Scientist: How does a nanobody grip a site where exposed aromatic rings lie among polar groups? It has to cover the greasy patches without stranding anything that needs a hydrogen bond. The target is the Co2+/Mg2+ efflux protein ApaG from a Myxococcales bacterium.

Target sequence: MSRRQHGILVTARAQYIPEQSDPAQHRWFFAYRVRILNQGHFPAKVLRRHWVISNGRGEVEEIEGEGVIGATPWLPPTAAFEYTSFCPLPTPNGMMRGGLSLVRDDGQEFQVEIPAFELVSSEELLQ

Starting nanobody: EVQLVESGGGVVQPGGSLRLSCVASRIPEPIYNMAWYRQTPGNQRDWLATINLLGGGTYADSVKGRFTVSRDNAKNTVYLQMNSLRPEDTALYYCRDVPGDYWGQGTLVTVSS

This is the structural model for those sequences.
């Protein structure tokens, strides 16, 4: 178990968005909110994200990209960056997990994990 | 192929306001995130703000409180309202479809007395 993963704490959670979903067309739309907190003593810059997304049929999609929501945030000690993005699924449930690549001012790159979280629709929880 | 066109740039005095527009066309599906950037000569593009599909905005510290993003999904348009403009806001302003790599041509904003 890593302790804060290089001083960076990442939390994520999802919410089902029924007004953007269309189950009759096999589309379940989720928002997910990510918070990146630098609890360390040195600044860091977020460079890239990596997501592994699985759906209820066991199909897996991997996404890698520069930045988060178009930003490469610079996080001095105690700073946080929080954002919302979206994940459509062809099933009413699934899971996301991933990681971030960051860099210190001395040019050292490192990765932190984003713990897995479930994407669960309210339609699956209702009768 | 997605096409993005920025407009609304111009010359304004310090303390003034401008509203930029970014119109997207040839979009096969809804744009989830649209971001605004600016660039001065010799520098990399700086991220300013992103608006998500639900209308929520996230801002860089340098513009928080002065700039506001909004969107009109029916027109495939996003806006950047810039208030309390300062000379350091002089730049070429771009919009970008995120996570895609589609950029507009930019619209120039000049803040000078």
């Amino acid at each position: 178990m890593s302790r804060r993963q290089h001083g960076i704490l990442v939390t994520a959670r999802a919410q089902y968005i029924p007004e953007q979903s269309d189950p009759a067309q096999h589309r379940w739309f989720f928002a997910y909110r990510v918070r990146i907190l630098n609890q360390g003593h040195f600044p860091a810059k977020v460079l890239r994200r990596h997501w592994v997304i699985s759906n209820g049929r066991g199909e897996v999609e991997e996404i890698e990209g520069e930045g988060v929501i178009g930003a490469t945030p610079w996080l001095p000690p105690t700073a946080a960056f929080e954002y919302t993005s979206f994940c459509p699924l062809p099933t009413p449930n699934g899971m996301m997990r991933g990681g971030l690549s960051l860099v210190r001012d001395d040019g050292q790159e490192f990765q932190v994990e984003i713990p897995a979280f479930e994407l669960v629709s309210s339609e699956e929880l209702l009768q | 192929e997605v096409q993005l066109v920025e407009s609304g740039g111009g010359v304004v005095q310090p303390g003034g306001s401008l509203r930029l527009s970014c119109v997207a066309s040839r979009i096969p599906e809804p744009i989830y995130n649209m971001a605004w950037y600016r660039q001065t000569p010799g520098n990399q593009r700086d991220w300013l703000a992103t608006i998500n599909l639900l209308g929520g905005g996230t801002y860089a510290d340098s513009v928080k409180g002065r700039f506001t993003v909004s969107r009109d999904n029916a027109k495939n348009t996003v806006y950047l309202q810039m208030n309390s403009l300062r000379p350091e806001d002089t730049a070429l302003y771009y919009c970008r479809d995120v996570p895609g790599d589609y950029w507009g041509q930019g619209t120039l904003v000049t803040v000078s007395s």

Colleague: All the structures and outcomes here are model predictions, not experimental findings. Numbering runs sequentially along each chain, with no antibody scheme.

Scientist: The first step changes the binder's CDR1 with Y32L and N33Q. What happens?

Colleague: Y32 rests on the target's F29, F86 and P88, and N33 hydrogen-bonds to its S85. Predicted affinity decreases sharply. No reliable pose emerges, and neither change can be blamed alone.

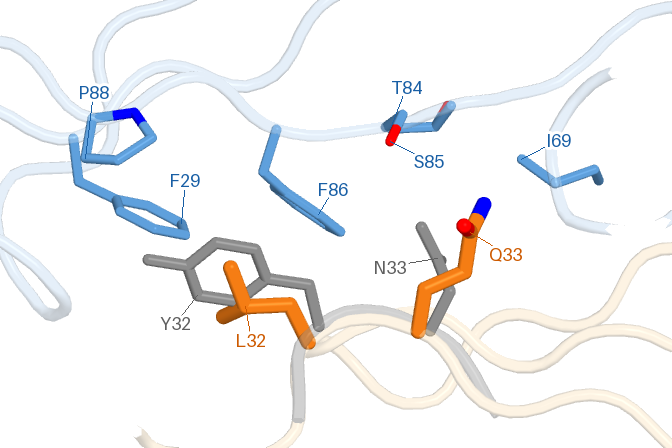
Overlay of Y32L and N33Q near target F29, S85 and F86, with old side chains gray, new ones orange and target residues blue. These views use one predicted model apiece and draw its polar contacts as dashes; the text goes by what most predictions agree on, which may be fewer bonds.

Scientist: What about T58V in CDR2?

Colleague: T58 lies against the target's I69 and F81. The variant is expected to be a stronger binder and becomes the incumbent. Valine keeps both contacts, and replacing a hydroxyl with a methyl probably suits these nonpolar neighbors.

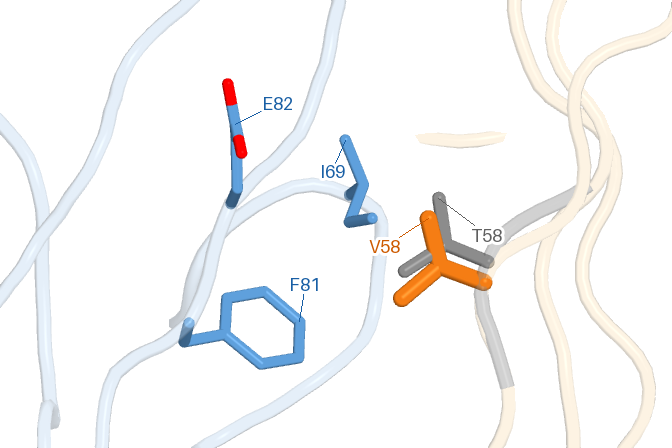
T58V beside target I69 and F81.

Scientist: And N33G?

Colleague: That removes the side chain bonded to target S85, and it is predicted to be very harmful. The binder has no dependable placement. The lost bond or a floppier loop could be responsible.

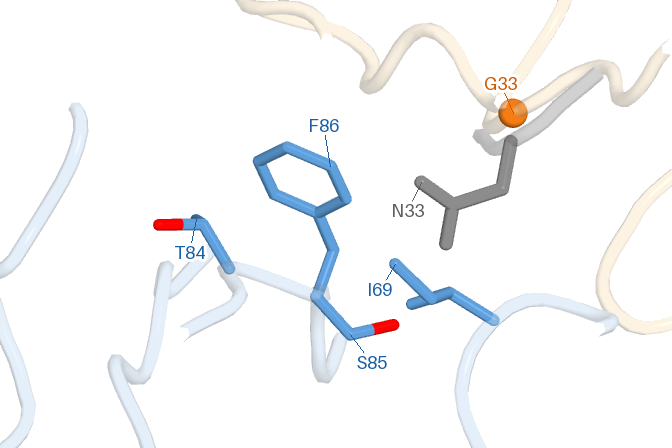
Overlay of N33G near target T84 and S85.

Scientist: Suppose N33T comes with T50I in CDR2?

Colleague: N33 bonds to target S85, while T50 touches target I69 and hydrogen-bonds to its backbone. Predicted affinity decreases greatly. The binder sits differently, with T33 on the target's F29 and I50 on its Q20, F29 and F86. Losing both polar anchors may explain the move.

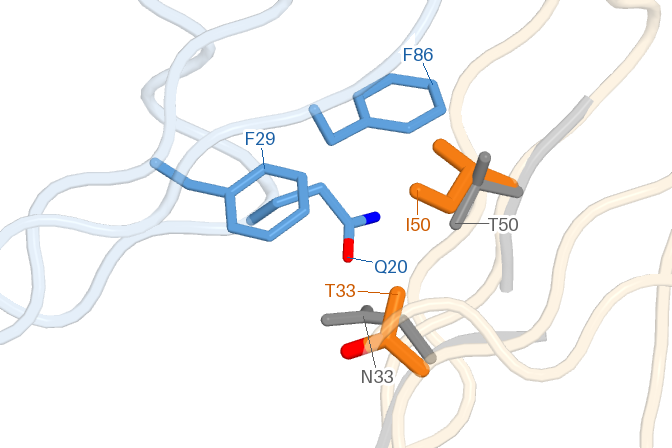
N33T and T50I near target Q20, F29 and F86, with the old binder laid onto the new pose.

Scientist: How about V58M with V98H in CDR3?

Colleague: Both valines touch target I69, with V58 also on F81 and V98 on G70. This is expected to be a much weaker binder. Those contacts survive, and M58 also reaches target Y83, so they don't explain the drop.

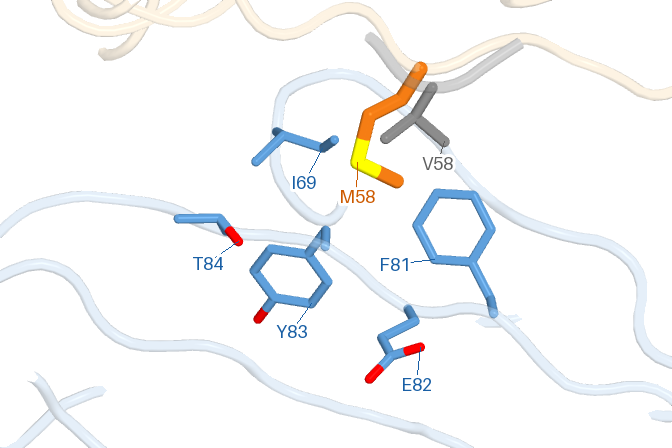
V58M beside target I69, F81 and Y83.

Scientist: What do Y32M and N52Y do?

Colleague: Y32 covers the target's F29, F86 and P88, and N52 in CDR2 also meets F86. The pair is predicted to be severely harmful. The pose becomes uncertain, perhaps because a ring is removed from one spot and crowded into another.

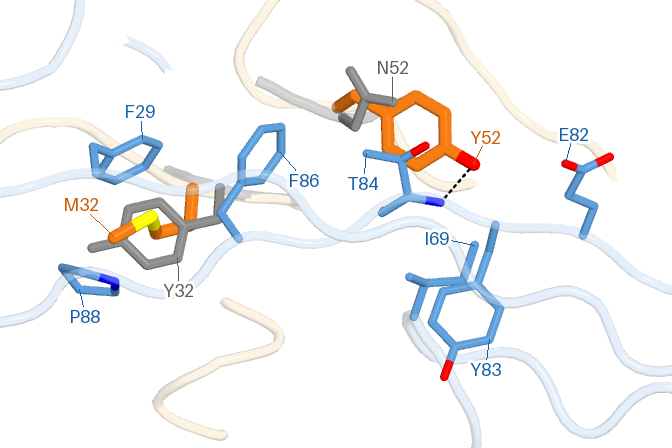
Y32M and N52Y near target F29, F86 and P88.

Scientist: And N52V with L53F?

Colleague: Both original residues lean on target F86, and L53 on F29 too. Predicted affinity decreases steeply. V52 meets the target's T84 instead, F53 adds its I17 and Q20, and binder Y32 loses P88. The extra reach may come at the cost of the original fit.

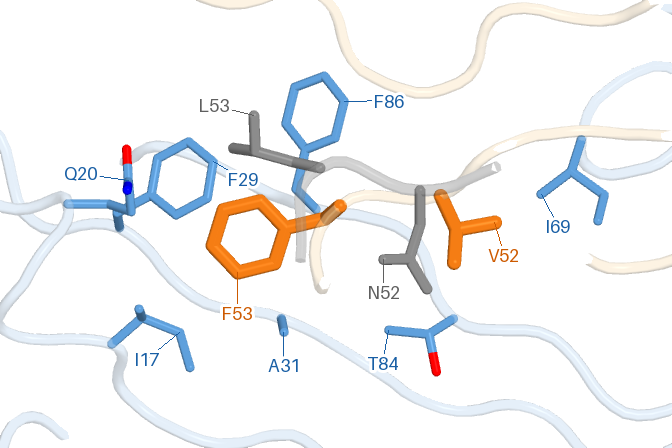
N52V and L53F among target I17, Q20, F29, T84 and F86.

Scientist: What about L53I alone?

Colleague: The leucine spans target F29 and F86. The change is predicted to be harmless but brings no gain, so the incumbent stays. Isoleucine touches only F86, suggesting that this position's contact with F29 is dispensable.

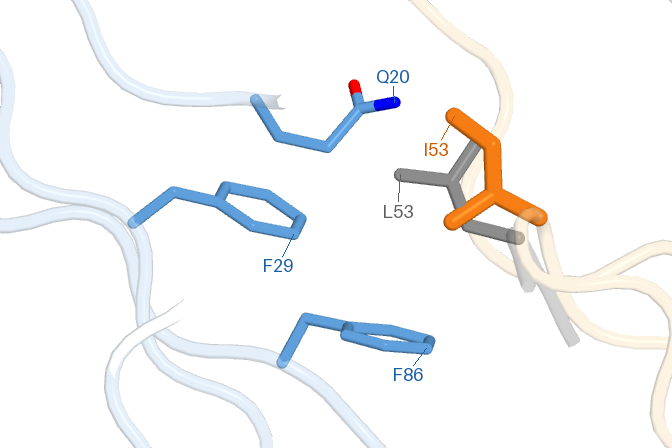
L53I beside target F29 and F86.

Scientist: Then Y32S with N33L?

Colleague: These replace the ring on target F29, F86 and P88 and the amide bonded to S85. The result is expected to be a far weaker binder. It finds no convincing pose, plausibly because serine covers little surface and leucine's side chain cannot hydrogen-bond.

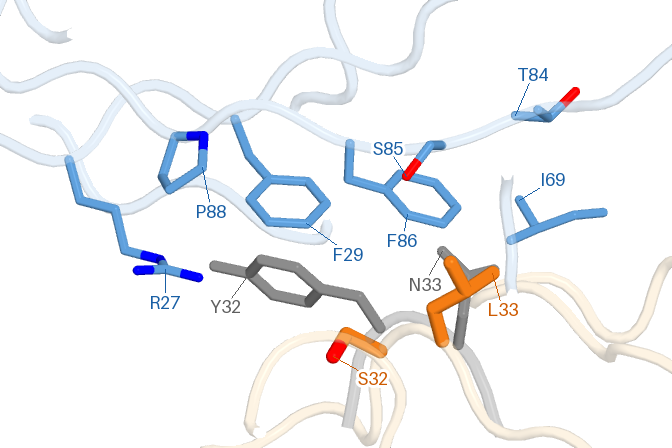
Overlay of Y32S and N33L near target F29, S85, F86 and P88.

Scientist: How do P30E and N52D fare?

Colleague: P30 in CDR1 has no lasting target contact, and N52 touches target F86. Predicted affinity increases, making this the incumbent. E30 forms a salt bridge with target R27, while D52 stays on F86. The charge pairing may help, but this step doesn't separate the two changes.

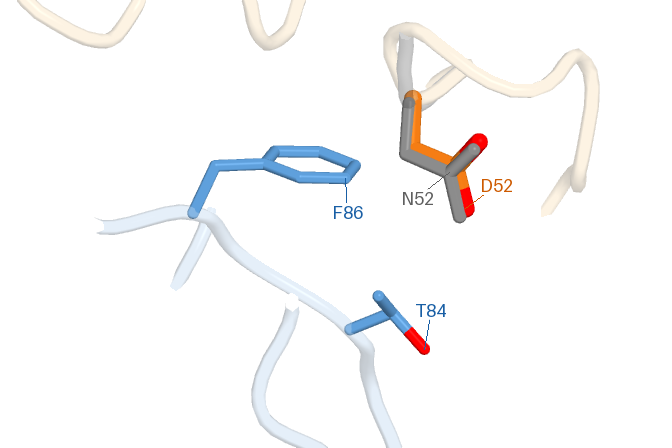
N52D beside target T84 and F86.

Scientist: What happens with Y32K?

Colleague: It replaces the tyrosine lying across target F29, F86 and P88, and is predicted to be strongly harmful. Lysine keeps only F86, and the E30 salt bridge disappears. A positive charge probably fits poorly on a nonpolar patch near target R27.

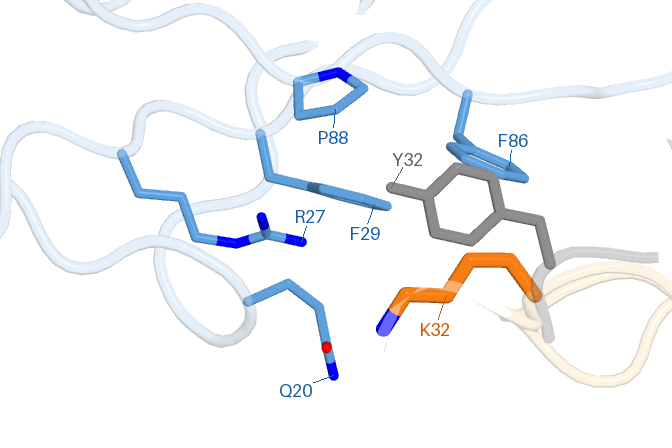
Y32K near target R27, F29, F86 and P88.

Scientist: And V98W?

Colleague: V98 sits against target I69 and G70. With tryptophan, predicted affinity decreases drastically. The pose shifts, and W98 lands on the target's I17, Q20, F29 and A31. The ring is probably too bulky for the valine's place.

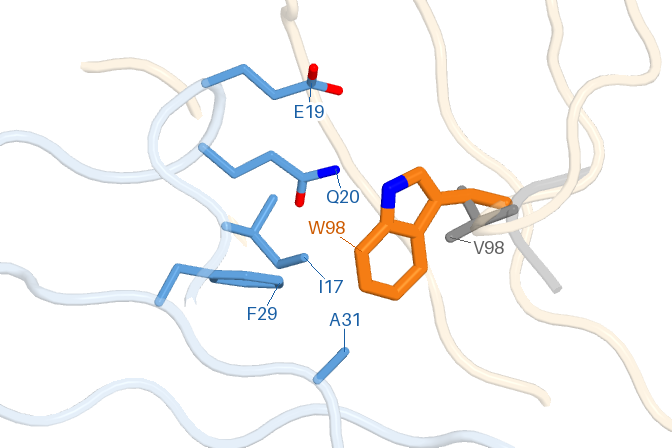
V98W near target I17, Q20, F29 and A31, with the old binder laid onto the new pose.

Scientist: What about Y32N?

Colleague: Again the ring on target F29, F86 and P88 goes, and the variant is expected to be a weaker binder. Asparagine only grazes F86, apparently too short and polar to cover the patch.

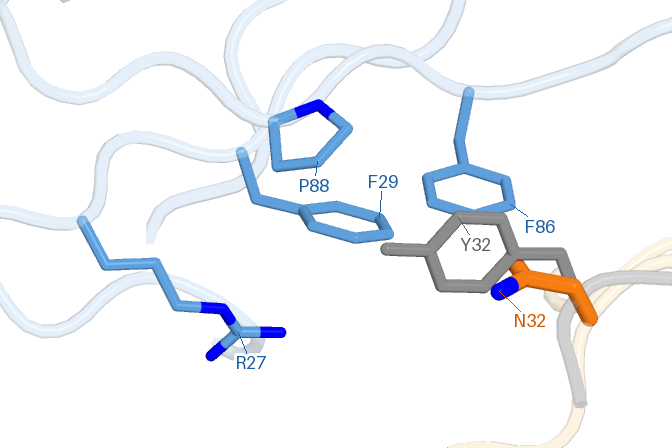
Y32N near target F29, F86 and P88.

Scientist: Suppose N33Q is paired with P99D in CDR3?

Colleague: N33 bonds to target S85, and P99 has no persistent partner. Together the changes are predicted to be helpful, and both enter the incumbent. Q33 keeps the S85 bond, adds one to the backbone of target T84 and touches I69. D99 just brushes target R49, while binder Y37 loses some packing on G70. Glutamine's longer reach may matter, though it isn't isolated. The first step's loss evidently depends on what accompanies Q33.

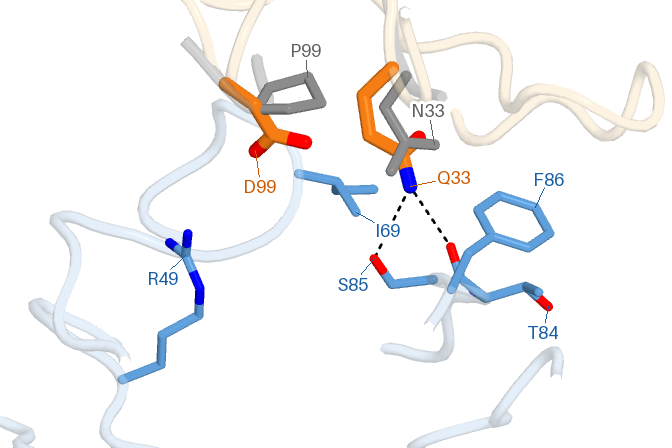
N33Q and P99D with target R49, I69, T84 and S85.

Scientist: And L54M with V98W?

Colleague: L54 in CDR2 rests on target F86, and V98 on I69 and G70. Predicted affinity decreases heavily, with no trustworthy pose. Tryptophan is the likelier cause, given its effect alone, which leaves methionine hard to judge.

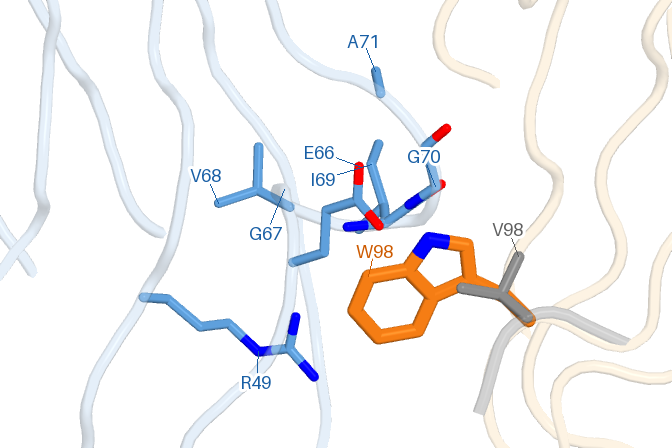
Overlay of V98W near target I69 and G70.

Scientist: What if E30P and D99P restore the prolines?

Colleague: E30 pairs with target R27, and D99 skims R49. The reversal is predicted to be harmful. Neither proline holds a contact. The binder's E29 and Y32 engage R27 instead and its L53 reaches Q20, but Y32 loses F86 and Q33 loses its T84 bond. That rearrangement may be the cost.

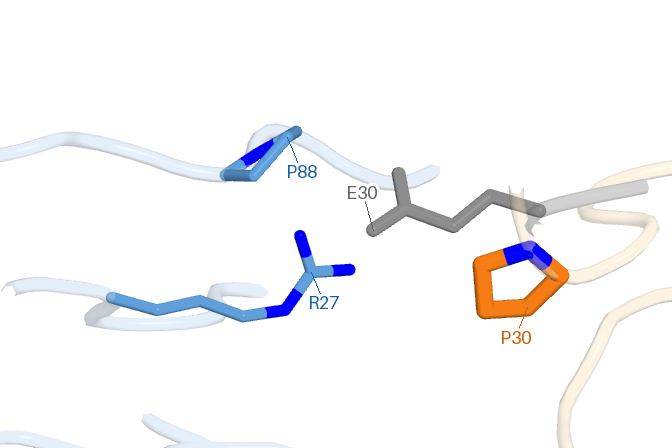
E30P near target R27 and P88.

Scientist: How about E30P with Y32L?

Colleague: E30 bridges to target R27, and Y32 covers F29, F86 and P88. Predicted affinity is essentially unchanged, so the incumbent stays. P30 has no stable contact, but L32 keeps F29 and F86, and binder L53 gains target Q20. In this setting, neither the salt bridge nor the ring seems essential.

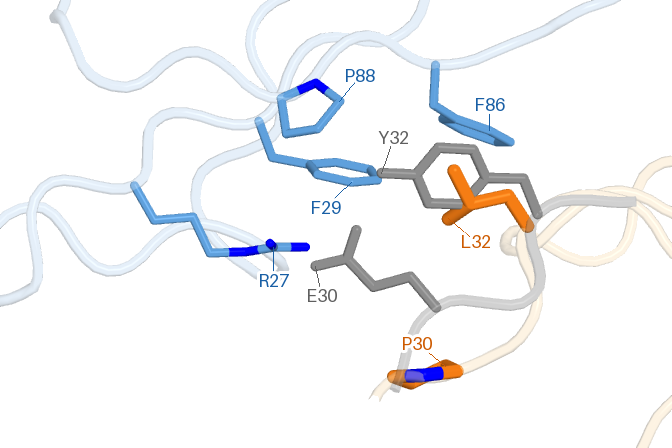
E30P and Y32L near target R27, F29, F86 and P88.

Scientist: Which design comes out best?

Colleague: The one carrying P30E, N33Q, N52D, T58V and P99D. It is expected to be a much stronger binder than the start, and its interface is confidently modelled.

Final nanobody: EVQLVESGGGVVQPGGSLRLSCVASRIPEEIYQMAWYRQTPGNQRDWLATIDLLGGGVYADSVKGRFTVSRDNAKNTVYLQMNSLRPEDTALYYCRDVDGDYWGQGTLVTVSS

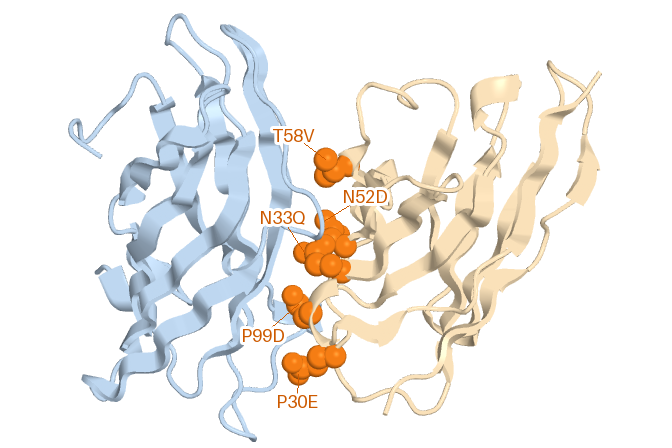
The final complex, with the target pale blue, the binder pale orange and side chains that differ from the start as orange spheres.

Scientist: So what does this target want?

Colleague: The predictions favor nonpolar cover on two patches. The target's F29 and F86 take tyrosine at binder position 32, or leucine in one setting, with leucine or isoleucine at 53 and leucine at 54. The patch around its I69, G70 and F81 takes valines at 58 and 98, plus framework W47.

They also favor an amide at binder position 33 for target S85, and the best design retains hydrogen bonds from T50 and Y37 to the target backbone. Acidic residues at 30, 52 and 99 are favored only as parts of pairs. The predictions argue against lysine or asparagine at 32, glycine at 33 and tryptophan at 98.